Designing a nanobody against a Micrococcales transcriptional regulator, one replacement at a time

A lone phenylalanine stands out at this site: it is the only aromatic residue in a patch otherwise made of charged, polar and small greasy side chains. The target is a transcriptional regulator from Micrococcales, possibly one domain of a longer protein, and the binder is a nanobody. Nothing here was tested for binding; the structures and the outcomes alike are computed by a structure prediction model.

Target sequence: MAHPRHDLDPALMTPVRLSLLAALAEDQELDFATLRDLIEADDSVVSKGIAHLENLGYVKVTKGYAGARPRTWVTSTVKGRRALERHMNALRAIIGAVDTADYTHTHARRPD

Starting nanobody: EVQLVESGGGLVQAGGSLRLSCVASGIDVEDAAIAWYRQPPGNERDWVATIFPEHEYYADSVKGRFTVSRDNAKNTLYLQMNSLEPEDTATYYCWDEARDIWGQGTLVTVSS

This is the structural model for those sequences.
């Protein structure tokens, strides 16, 4: 069995891109202003992260409305949500690879 | 602090062309979501166009006649207005979507 690190998504190895896709997977659709505030980053960091994720097909940028004004909306795609899930599973499996020599151990302990 | 300053308005004959400029400071236009709005005399502000990295959006009333663009070196947005009609007479504003900041506006008058 190949080591689970090989299943990590390089695009999601940065805090910003991971945070952007995670926010959009939870809410599915957020406008640019909300994403900036949520990520606590400036226009450059957020817009470049969005562009990178869009080039991968993980998000789409569309024109929509918030009240009376058109806004720039970002939505997660099925591909993006699946990519996030696969990345998170790889991270969990990396932690489980630390336990690989003890494959018969009981299921994970519960932290308090 | 973010500031937006419009210029290039004036009097033009119907069928003519005009290019508006919006010079930004405090943000990089390359990375921002910035829109053009217009306010006809005695009316509400109407959305005209939005530029965002790799995306341009236009109101139906201006599609095919107006083009939004930017010059990142000058930190300036442009609105190229072609085939102008008397109905295009308005004060034109640029607007920073994320911060809800407006410029002072530039008046365009289209004579019949």
């Amino acid at each position: 069995m190949a080591h689970p690190r090989h299943d990590l998504d390089p695009a999601l190895m940065t805090p910003v891109r991971l945070s952007l896709l995670a926010a959009l997977a939870e809410d599915q659709e957020l406008d640019f202003a909300t994403l900036r505030d949520l990520i606590e980053a400036d226009d450059s960091v957020v817009s470049k992260g969005i562009a990178h994720l869009e080039n991968l097909g993980y998000v789409k940028v569309t024109k929509g409305y918030a009240g009376a004004r058109p806004r720039t909306w970002v939505t997660s795609t099925v591909k993006g949500r699946r990519a996030l899930e696969r990345h998170m599973n790889a991270l969990r499996a990396i932690i489980g690879a630390v336990d690989t020599a003890d494959y018969t151990h009981t299921h994970a302990r519960r932290p308090d | 602090e973010v500031q937006l300053v419009e210029s290039g308005g004036g009097l033009v004959q119907a069928g003519g062309s005009l290019r508006l400029s919006c010079v930004a400071s405090g943000i990089d236009v390359e990375d921002a979501a910035i829109a053009w709005y217009r306010q006809p005399p005695g009316n509400e502000r109407d959305w005209v166009a939005t530029i965002f990295p790799e995306h341009e959006y236009y109101a139906d009333s201006v599609k095919g006649r107006f083009t939004v663009s930017r010059d990142n070196a000058k930190n300036t947005l442009y609105l190229q207005m072609n085939s102008l009609e008397p109905e295009d007479t308005a004060t034109y504003y640029c607007w920073d979507e994320a911060r809800d900041i407006w410029g002072q506006g530039t008046l365009v008058t289209v004579s019949s």

Numbering runs sequentially along each chain, so the nanobody numbers do not follow an antibody scheme. The phenylalanine is the target's F32. Around it lie helix residues including D43, S44, S47, K48, I50 and E54, and strand residues including V61, K63, R69, R71 and T72. In the starting model, the nanobody's CDR1 sits by D43 and S44, CDR2 spans F32 to K63, and CDR3 meets the arginines. Each variant below is compared with the working design, the best one so far.

1. D31R ranks far worse than the working design. In CDR1, D31 lies against the target's D43 and S44, and its backbone hydrogen-bonds to S47. The model finds no placement of R31 that it trusts. A positive side chain might have been expected to suit D43, so the contacts leave this result unexplained. D31 stays.

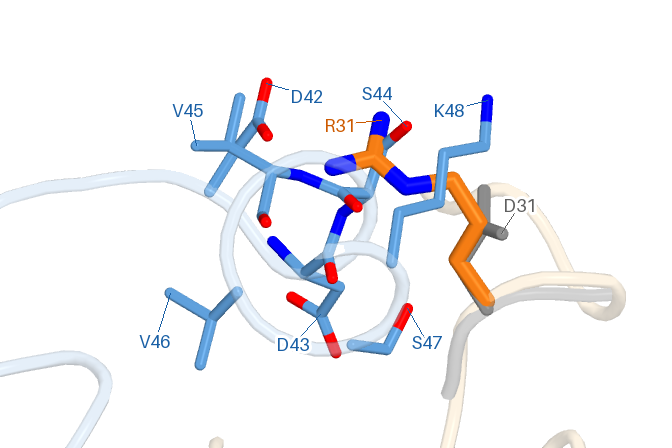
D31R in CDR1, laid onto the earlier design's pose, with the old side chain in gray, the new one in orange and target residues including D43, S44, S47 and K48 in blue. Dashes in these pictures mark polar contacts in a single prediction; the description keeps to bonds found in a majority of the models.

2. P53L raises predicted affinity by a large margin. In CDR2, P53 makes only marginal contact with the target's S47, whereas L53 rests against S47, I50 and A51. The likely reason is that leucine offers more greasy surface to I50 and A51. Nearby, D31 gains a side-chain hydrogen bond to S47, while F52 lets go of I50. L53 joins the working design.

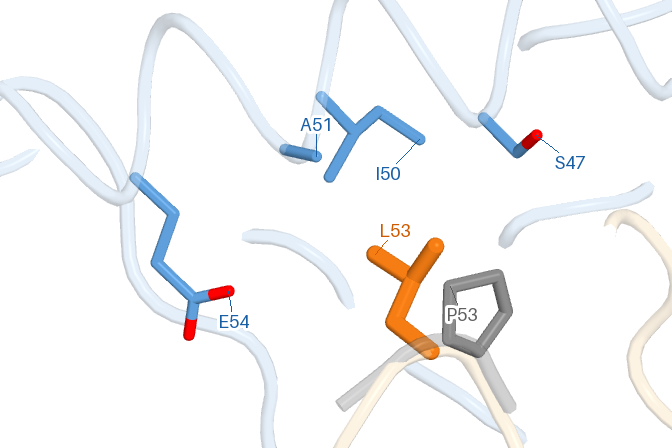
P53L in CDR2, with the target's S47, I50, A51 and E54.

3. With T50R, computed binding goes down sharply. T50, in CDR2, touches the target's K63 and hydrogen-bonds to it. The position of R50 cannot be modelled with confidence, but an arginine here would probably set one positive charge against another at K63. T50 is retained.

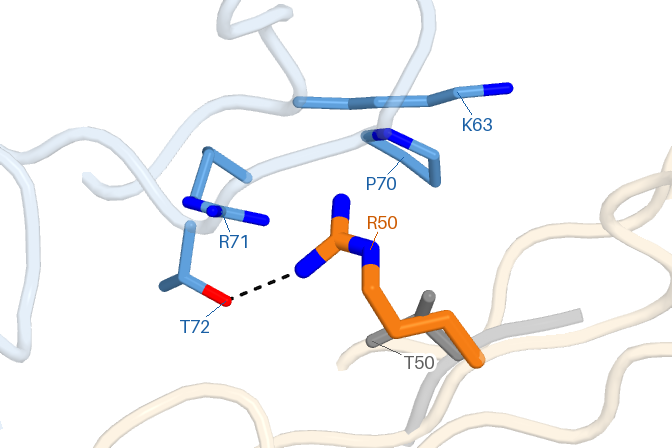
T50R in CDR2, with the target's K63, P70, R71 and T72.

4. E54Y is predicted to bind worse. This is the nanobody's own E54, in CDR2, and neither it nor Y54 keeps a steady contact with the target. The one recorded change is elsewhere: F52 settles against the target's I50 again, which would not by itself suggest a loss. The contacts do not account for the result, and the nanobody keeps E54.

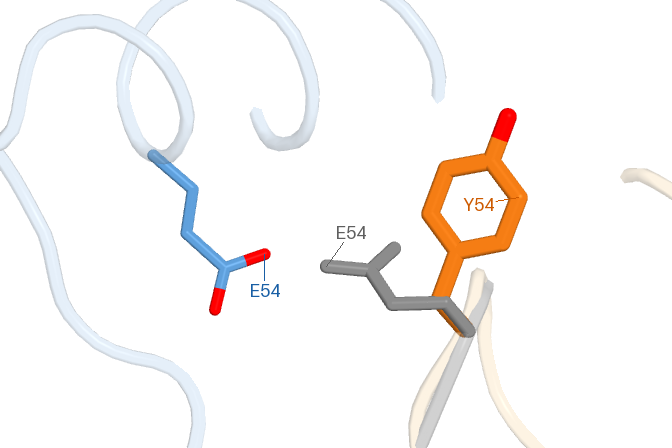
E54Y in the nanobody's CDR2, with the target's E54.

5. A98Y ranks far worse. A98, in CDR3, nestles against the target's F32, A33 and R36. Y98 still touches F32 and A33 but loses R36, and its neighbours shift too: the nanobody's A33 leaves F32, F52 leaves S47, and W95 leaves R71. A plausible reading is that tyrosine is too bulky for a spot that alanine fills. A98 remains.

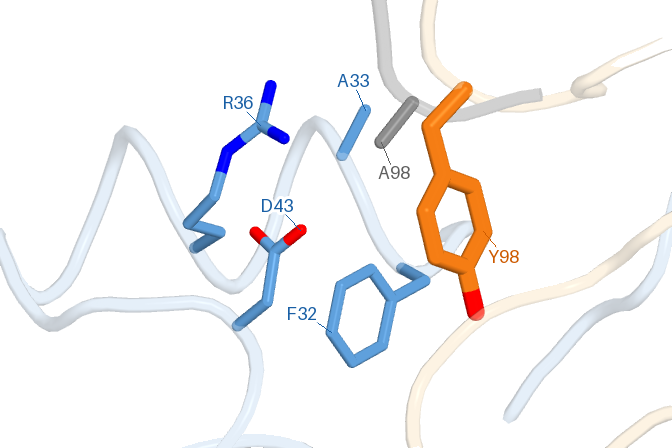
A98Y in CDR3, with the target's F32, A33, R36 and D43.

6. D31F + A33V gives a higher predicted affinity. Both replacements are in CDR1. F31 covers the target's D43, S44, S47 and K48 and keeps the backbone hydrogen bond to S47, though the side-chain bond there is gone. V33 touches F32, as A33 did, and adds T72. F52 regains I50, while W95 loses R71. The gain may come from broader packing, but the pair was tried together, so neither replacement can be credited alone. Both are carried forward.

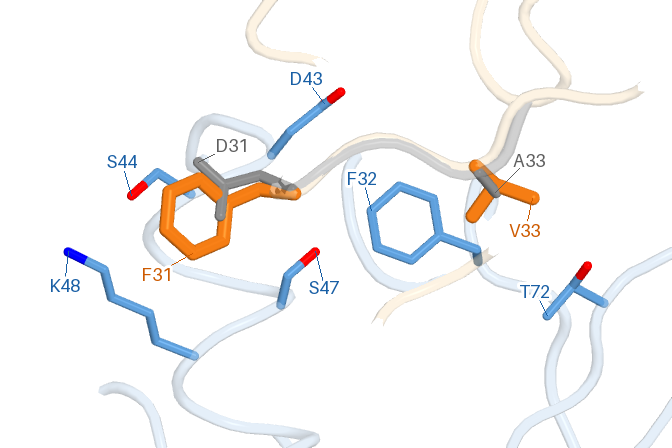
D31F and A33V in CDR1, with the target's F32, D43, S44, S47, K48 and T72.

7. L53F + E97D is predicted to bind far worse. L53, in CDR2, rests on the target's S47 and A51. E97, in CDR3, forms a salt bridge with R71 and hydrogen-bonds to both the side chain and the backbone of T72. Neither new residue gets a trustworthy placement. Aspartate carries the same charge as glutamate but is shorter, so it may not reach as well; the phenylalanine could equally be at fault. L53 and E97 both stay.

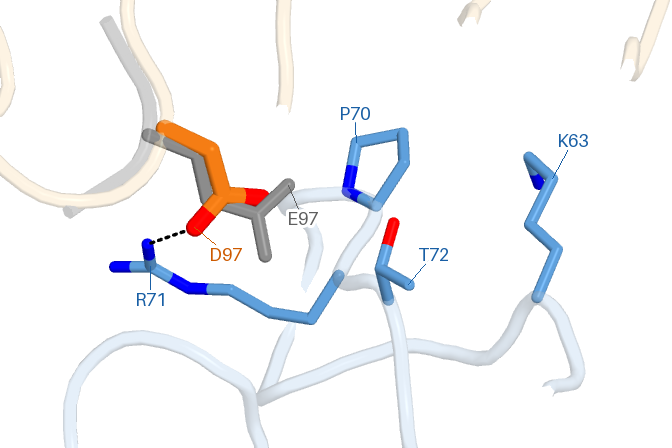
E97D in CDR3, with the target's K63, P70, R71 and T72.

8. For F52Y + Y57E, predicted affinity falls steeply. Both positions are in CDR2. Y52 gains a hydrogen bond to the target's S47 but gives up I50, while still touching F32, V61 and T72. E57 keeps only K63, losing T62 and the side-chain hydrogen bond to the backbone of V61. The lost contacts may outweigh the new bond, but the two effects cannot be separated. The working design keeps F52 and Y57.

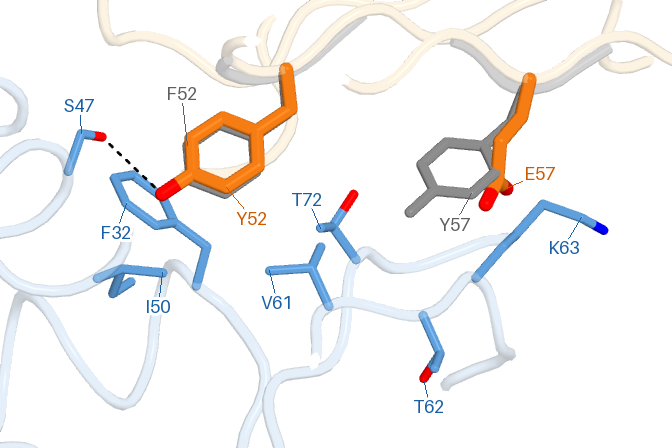
F52Y and Y57E in CDR2, with the target's F32, S47, I50, V61, T62, K63 and T72.

9. F31E ranks far below the working design. In CDR1, E31 forms a salt bridge with the target's K48 and retains the backbone hydrogen bond to S47. It still lies against S44 and S47, but it no longer packs against D43 or K48. The new charge pair probably does not repay that lost packing. F31 is kept.

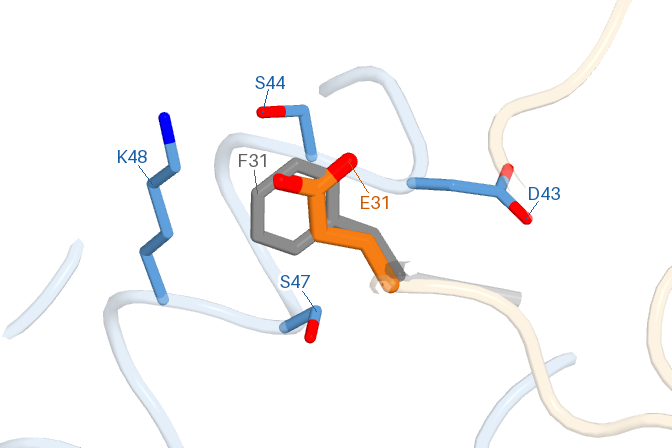
F31E in CDR1, with the target's D43, S44, S47 and K48.

10. V33E brings computed binding down by a wide margin. V33, in CDR1, fits against the target's F32 and T72. E33 instead hydrogen-bonds to the side chain and backbone of T72 and leaves F32 uncovered. F52 also loses S47 and I50, and E97 no longer packs on R71. A charged group is likely a poor match for the greasy surface of F32. V33 stays in place.

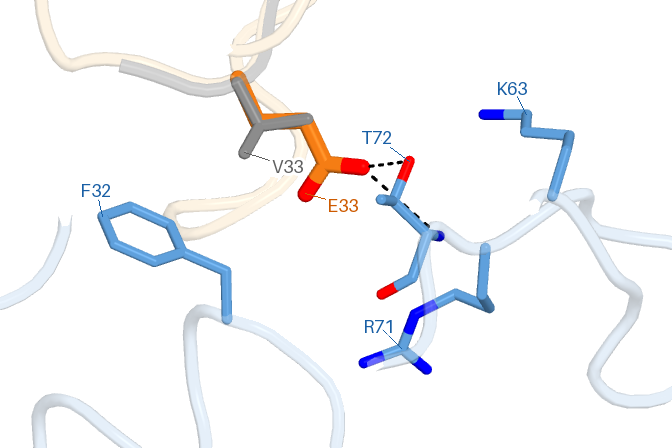
V33E in CDR1, with the target's F32, K63, R71 and T72.

11. V33T is predicted to bind worse. Threonine is close to valine in size but swaps a methyl group for a hydroxyl, and T33 has only faint contact with the target's F32 and T72. F52 loses S47, and E97 comes close to the target's D31, which has the same charge. The added polarity probably suits F32 less well. V33 remains.

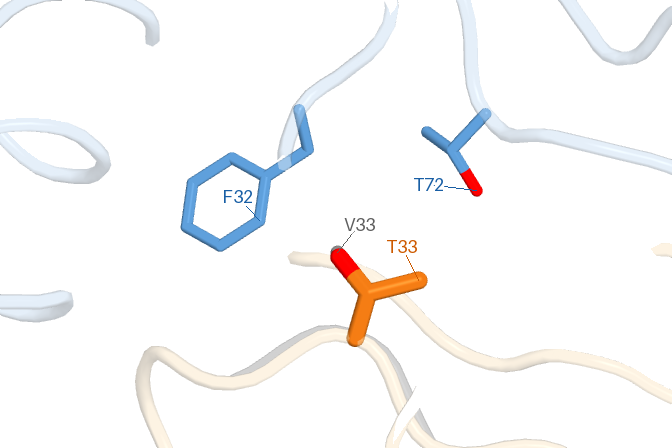
V33T in CDR1, with the target's F32 and T72.

12. Y57W ranks better. In CDR2, Y57 lies on the target's T62 and K63 and hydrogen-bonds to the backbone of V61. W57 gives up that bond but spreads across V61, T62, K63 and T72. The larger aromatic surface appears to be worth more than the single polar contact. As the only replacement, it can take the credit, and W57 enters the working design.

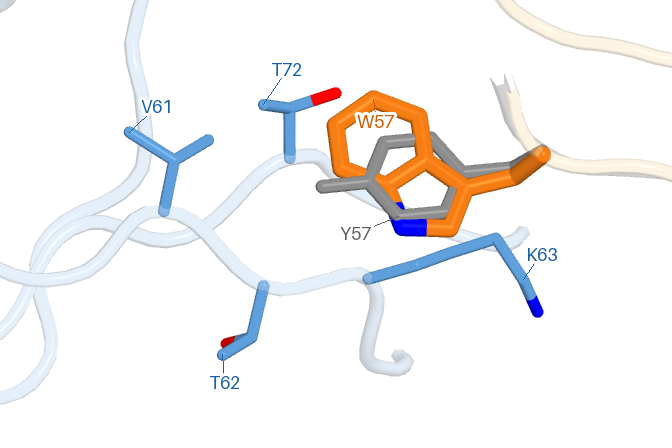
Y57W in CDR2, with the target's V61, T62, K63 and T72.

13. F31D + E56I raises predicted affinity. In CDR1, D31 returns and touches the target's D43, S44 and S47, hydrogen-bonding through its side chain to both serines and forming a salt bridge with K48. E30 now pairs with K48 too, and L53 regains I50, though F52 loses S47 and A98 loses F32. In CDR2, neither E56 nor I56 has a steady target contact. A short acid seems well matched to this polar, partly positive patch, but the share owed to I56 is unknown. Both replacements are adopted.

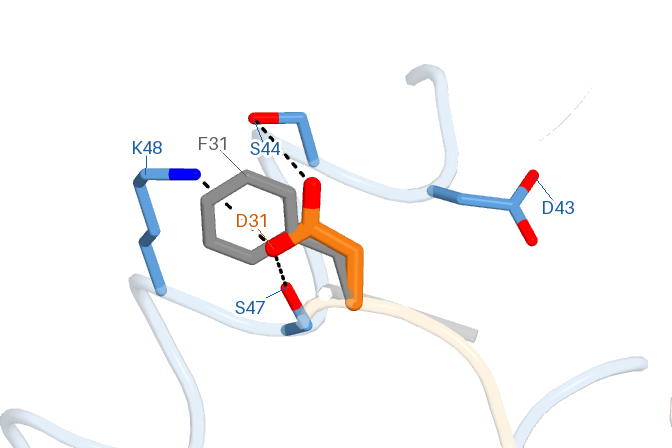
F31D in CDR1, with the target's D43, S44, S47 and K48.

14. W57H lowers predicted affinity. In CDR2, H57 holds on to the target's K63 but loses V61, T62 and T72. Other contacts loosen as well: E30 with K48, V33 with T72, and L53 with I50. F52 recovers S47. The smaller, more polar ring probably covers too little of the strands. W57 is retained.

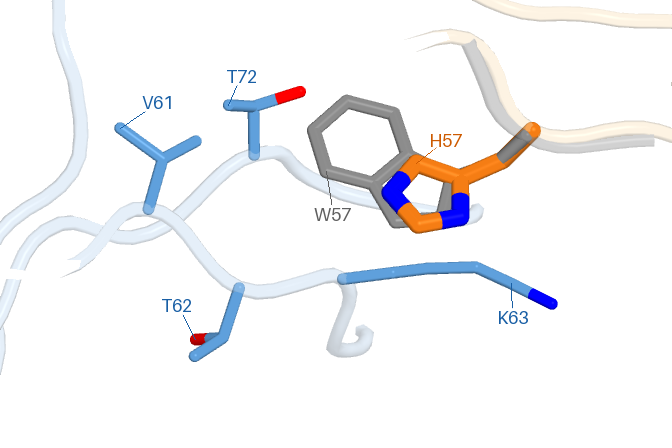
W57H in CDR2, with the target's V61, T62, K63 and T72.

15. H55D ranks worse. H55, in CDR2, hydrogen-bonds to the target's E54 and packs against E54 and V61. D55 loses all of this and puts a negative charge near the negative E54, a likely source of repulsion. There are gains elsewhere, with T50 and E97 both engaging K63 and A98 touching F32, yet the overall prediction is still lower. H55 stays.

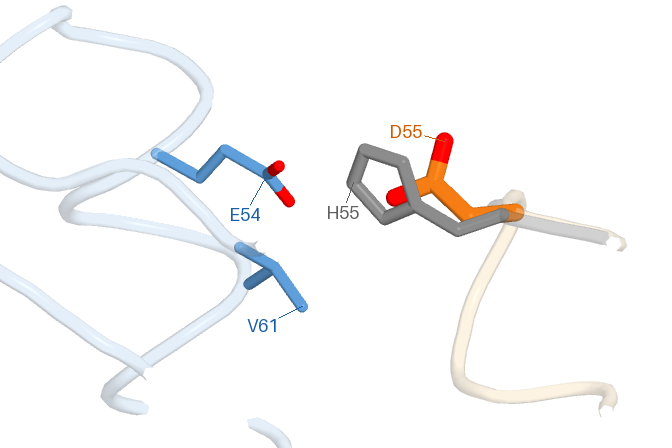
H55D in CDR2, with the target's E54 and V61.

16. W57Q + W95Y is predicted to bind worse. In CDR2, Q57 has no steady contact with the target, so the whole strand-facing surface of W57 is lost. In CDR3, Y95 trades packing on R69 for a hydrogen bond to it. E30 loses K48, D31 loses its bond to S44, and E97 loses its bond to the side chain of T72. The missing aromatic surface at 57 may explain much of this, but the role of Y95 is unresolved. Both tryptophans are kept.

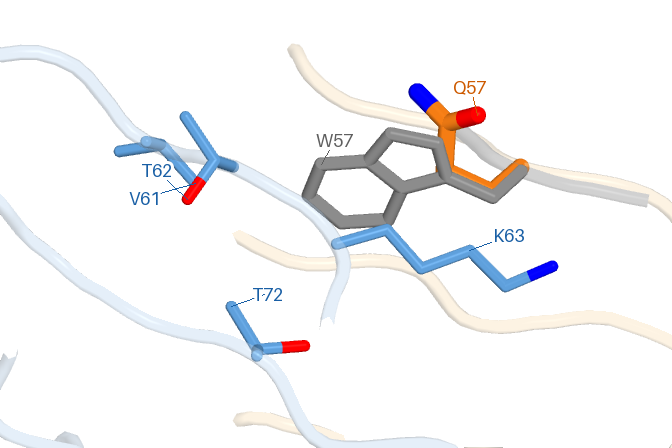
W57Q in CDR2, with the target's V61, T62, K63 and T72.

17. D31E takes computed binding down. The charge is unchanged and the side chain is only slightly longer, yet in CDR1 E31 loses its contact with the target's D43 and its salt bridge with K48. It keeps S44, and its backbone now bonds to S47. E30 loses K48 as well, while A98 regains F32. The extra length probably spoils the fit. D31 remains.

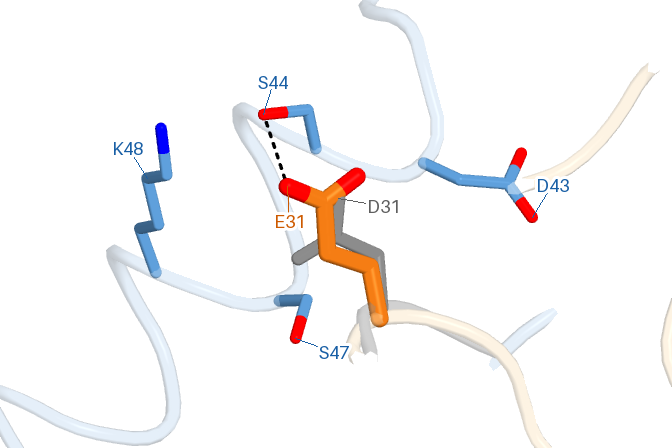
D31E in CDR1, with the target's D43, S44, S47 and K48.

18. H55F ranks far worse. In CDR2, F55 still packs against the target's E54 and V61 but cannot make the hydrogen bond to E54. E30 loses K48 and D31 stops packing on S47, while F52 gains S47. A purely greasy ring is probably a poor partner for a charged glutamate. H55 is kept.

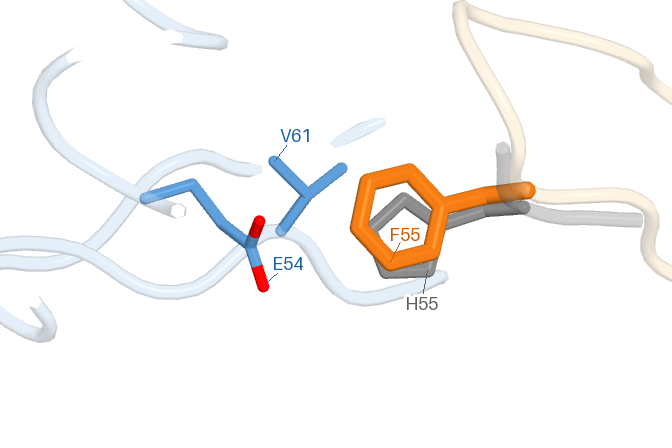
H55F in CDR2, with the target's E54 and V61.

19. D31L + W57N brings a large drop in predicted affinity. In CDR1, L31 packs on the target's S44, S47 and K48 but loses D43, the side-chain hydrogen bonds and the salt bridge. In CDR2, N57 touches only K63. E30, V33 and L53 each lose a contact, although A98 gains F32 and a backbone hydrogen bond to R36. Both replacements remove favorable contacts, so the blame cannot be divided. D31 and W57 stay.

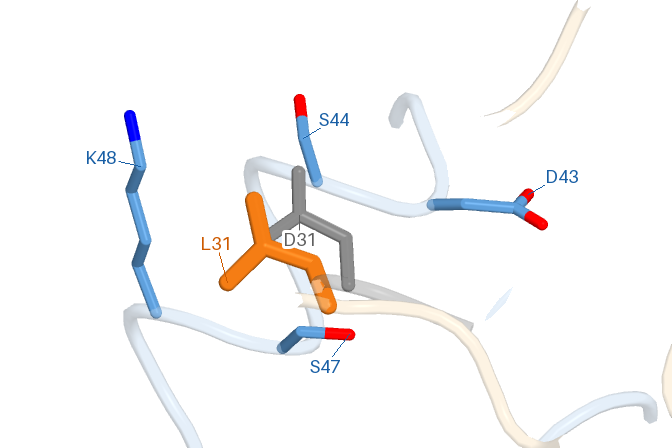
D31L in CDR1, with the target's D43, S44, S47 and K48.

The best design overall is the one reached with F31D + E56I. It differs from the starting nanobody by A33V, P53L, E56I and Y57W, and it ranks far better in the predictions.

Final nanobody: EVQLVESGGGLVQAGGSLRLSCVASGIDVEDAVIAWYRQPPGNERDWVATIFLEHIWYADSVKGRFTVSRDNAKNTLYLQMNSLEPEDTATYYCWDEARDIWGQGTLVTVSS

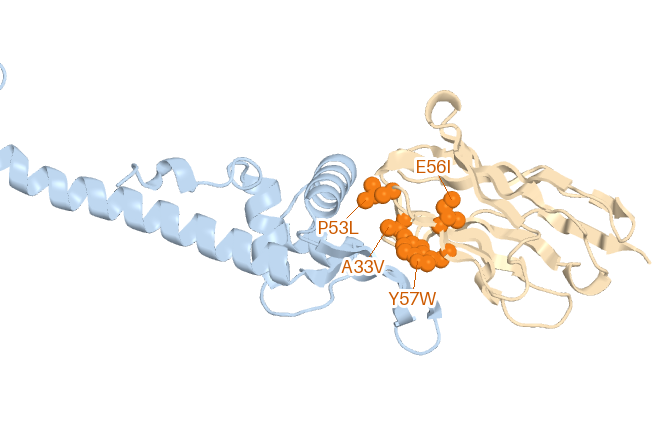
The whole final complex, with the target in pale blue, the nanobody in pale orange and the side chains that differ from the start as orange spheres.

What does this target want from a binder? Over the greasy part of the site, the predictions favor leucine at 53, against S47, I50 and A51, and a broad aromatic at 57, where tryptophan beats both tyrosine and histidine in single replacements. At 33, valine suits F32 and T72 better than threonine or glutamate; its edge over alanine is less certain, because that change came with another.

Polar positions call for precision. At 31, aspartate serves D43, the serines and K48 better than the longer glutamate. Phenylalanine also did well there, but only in a pair, so its merit is open. Histidine at 55 both packs on E54 and bonds to it; aspartate and phenylalanine each fall short.

In CDR3, E97 engages R71 and T72, while R99 pairs with D43 and D100 with R69. These charge pairs look worth keeping, though 99 and 100 were never varied and 97 was changed only alongside another residue. Small residues are favored at 50 and 98, where arginine and tyrosine respectively fare far worse.

The main things to avoid are positive charge facing K63, negative charge facing E54, bulk at 98, and polar or charged groups over F32. Positions 54 and 56 call for caution: their changes coincide with shifts in the predictions, but their contacts do not show why.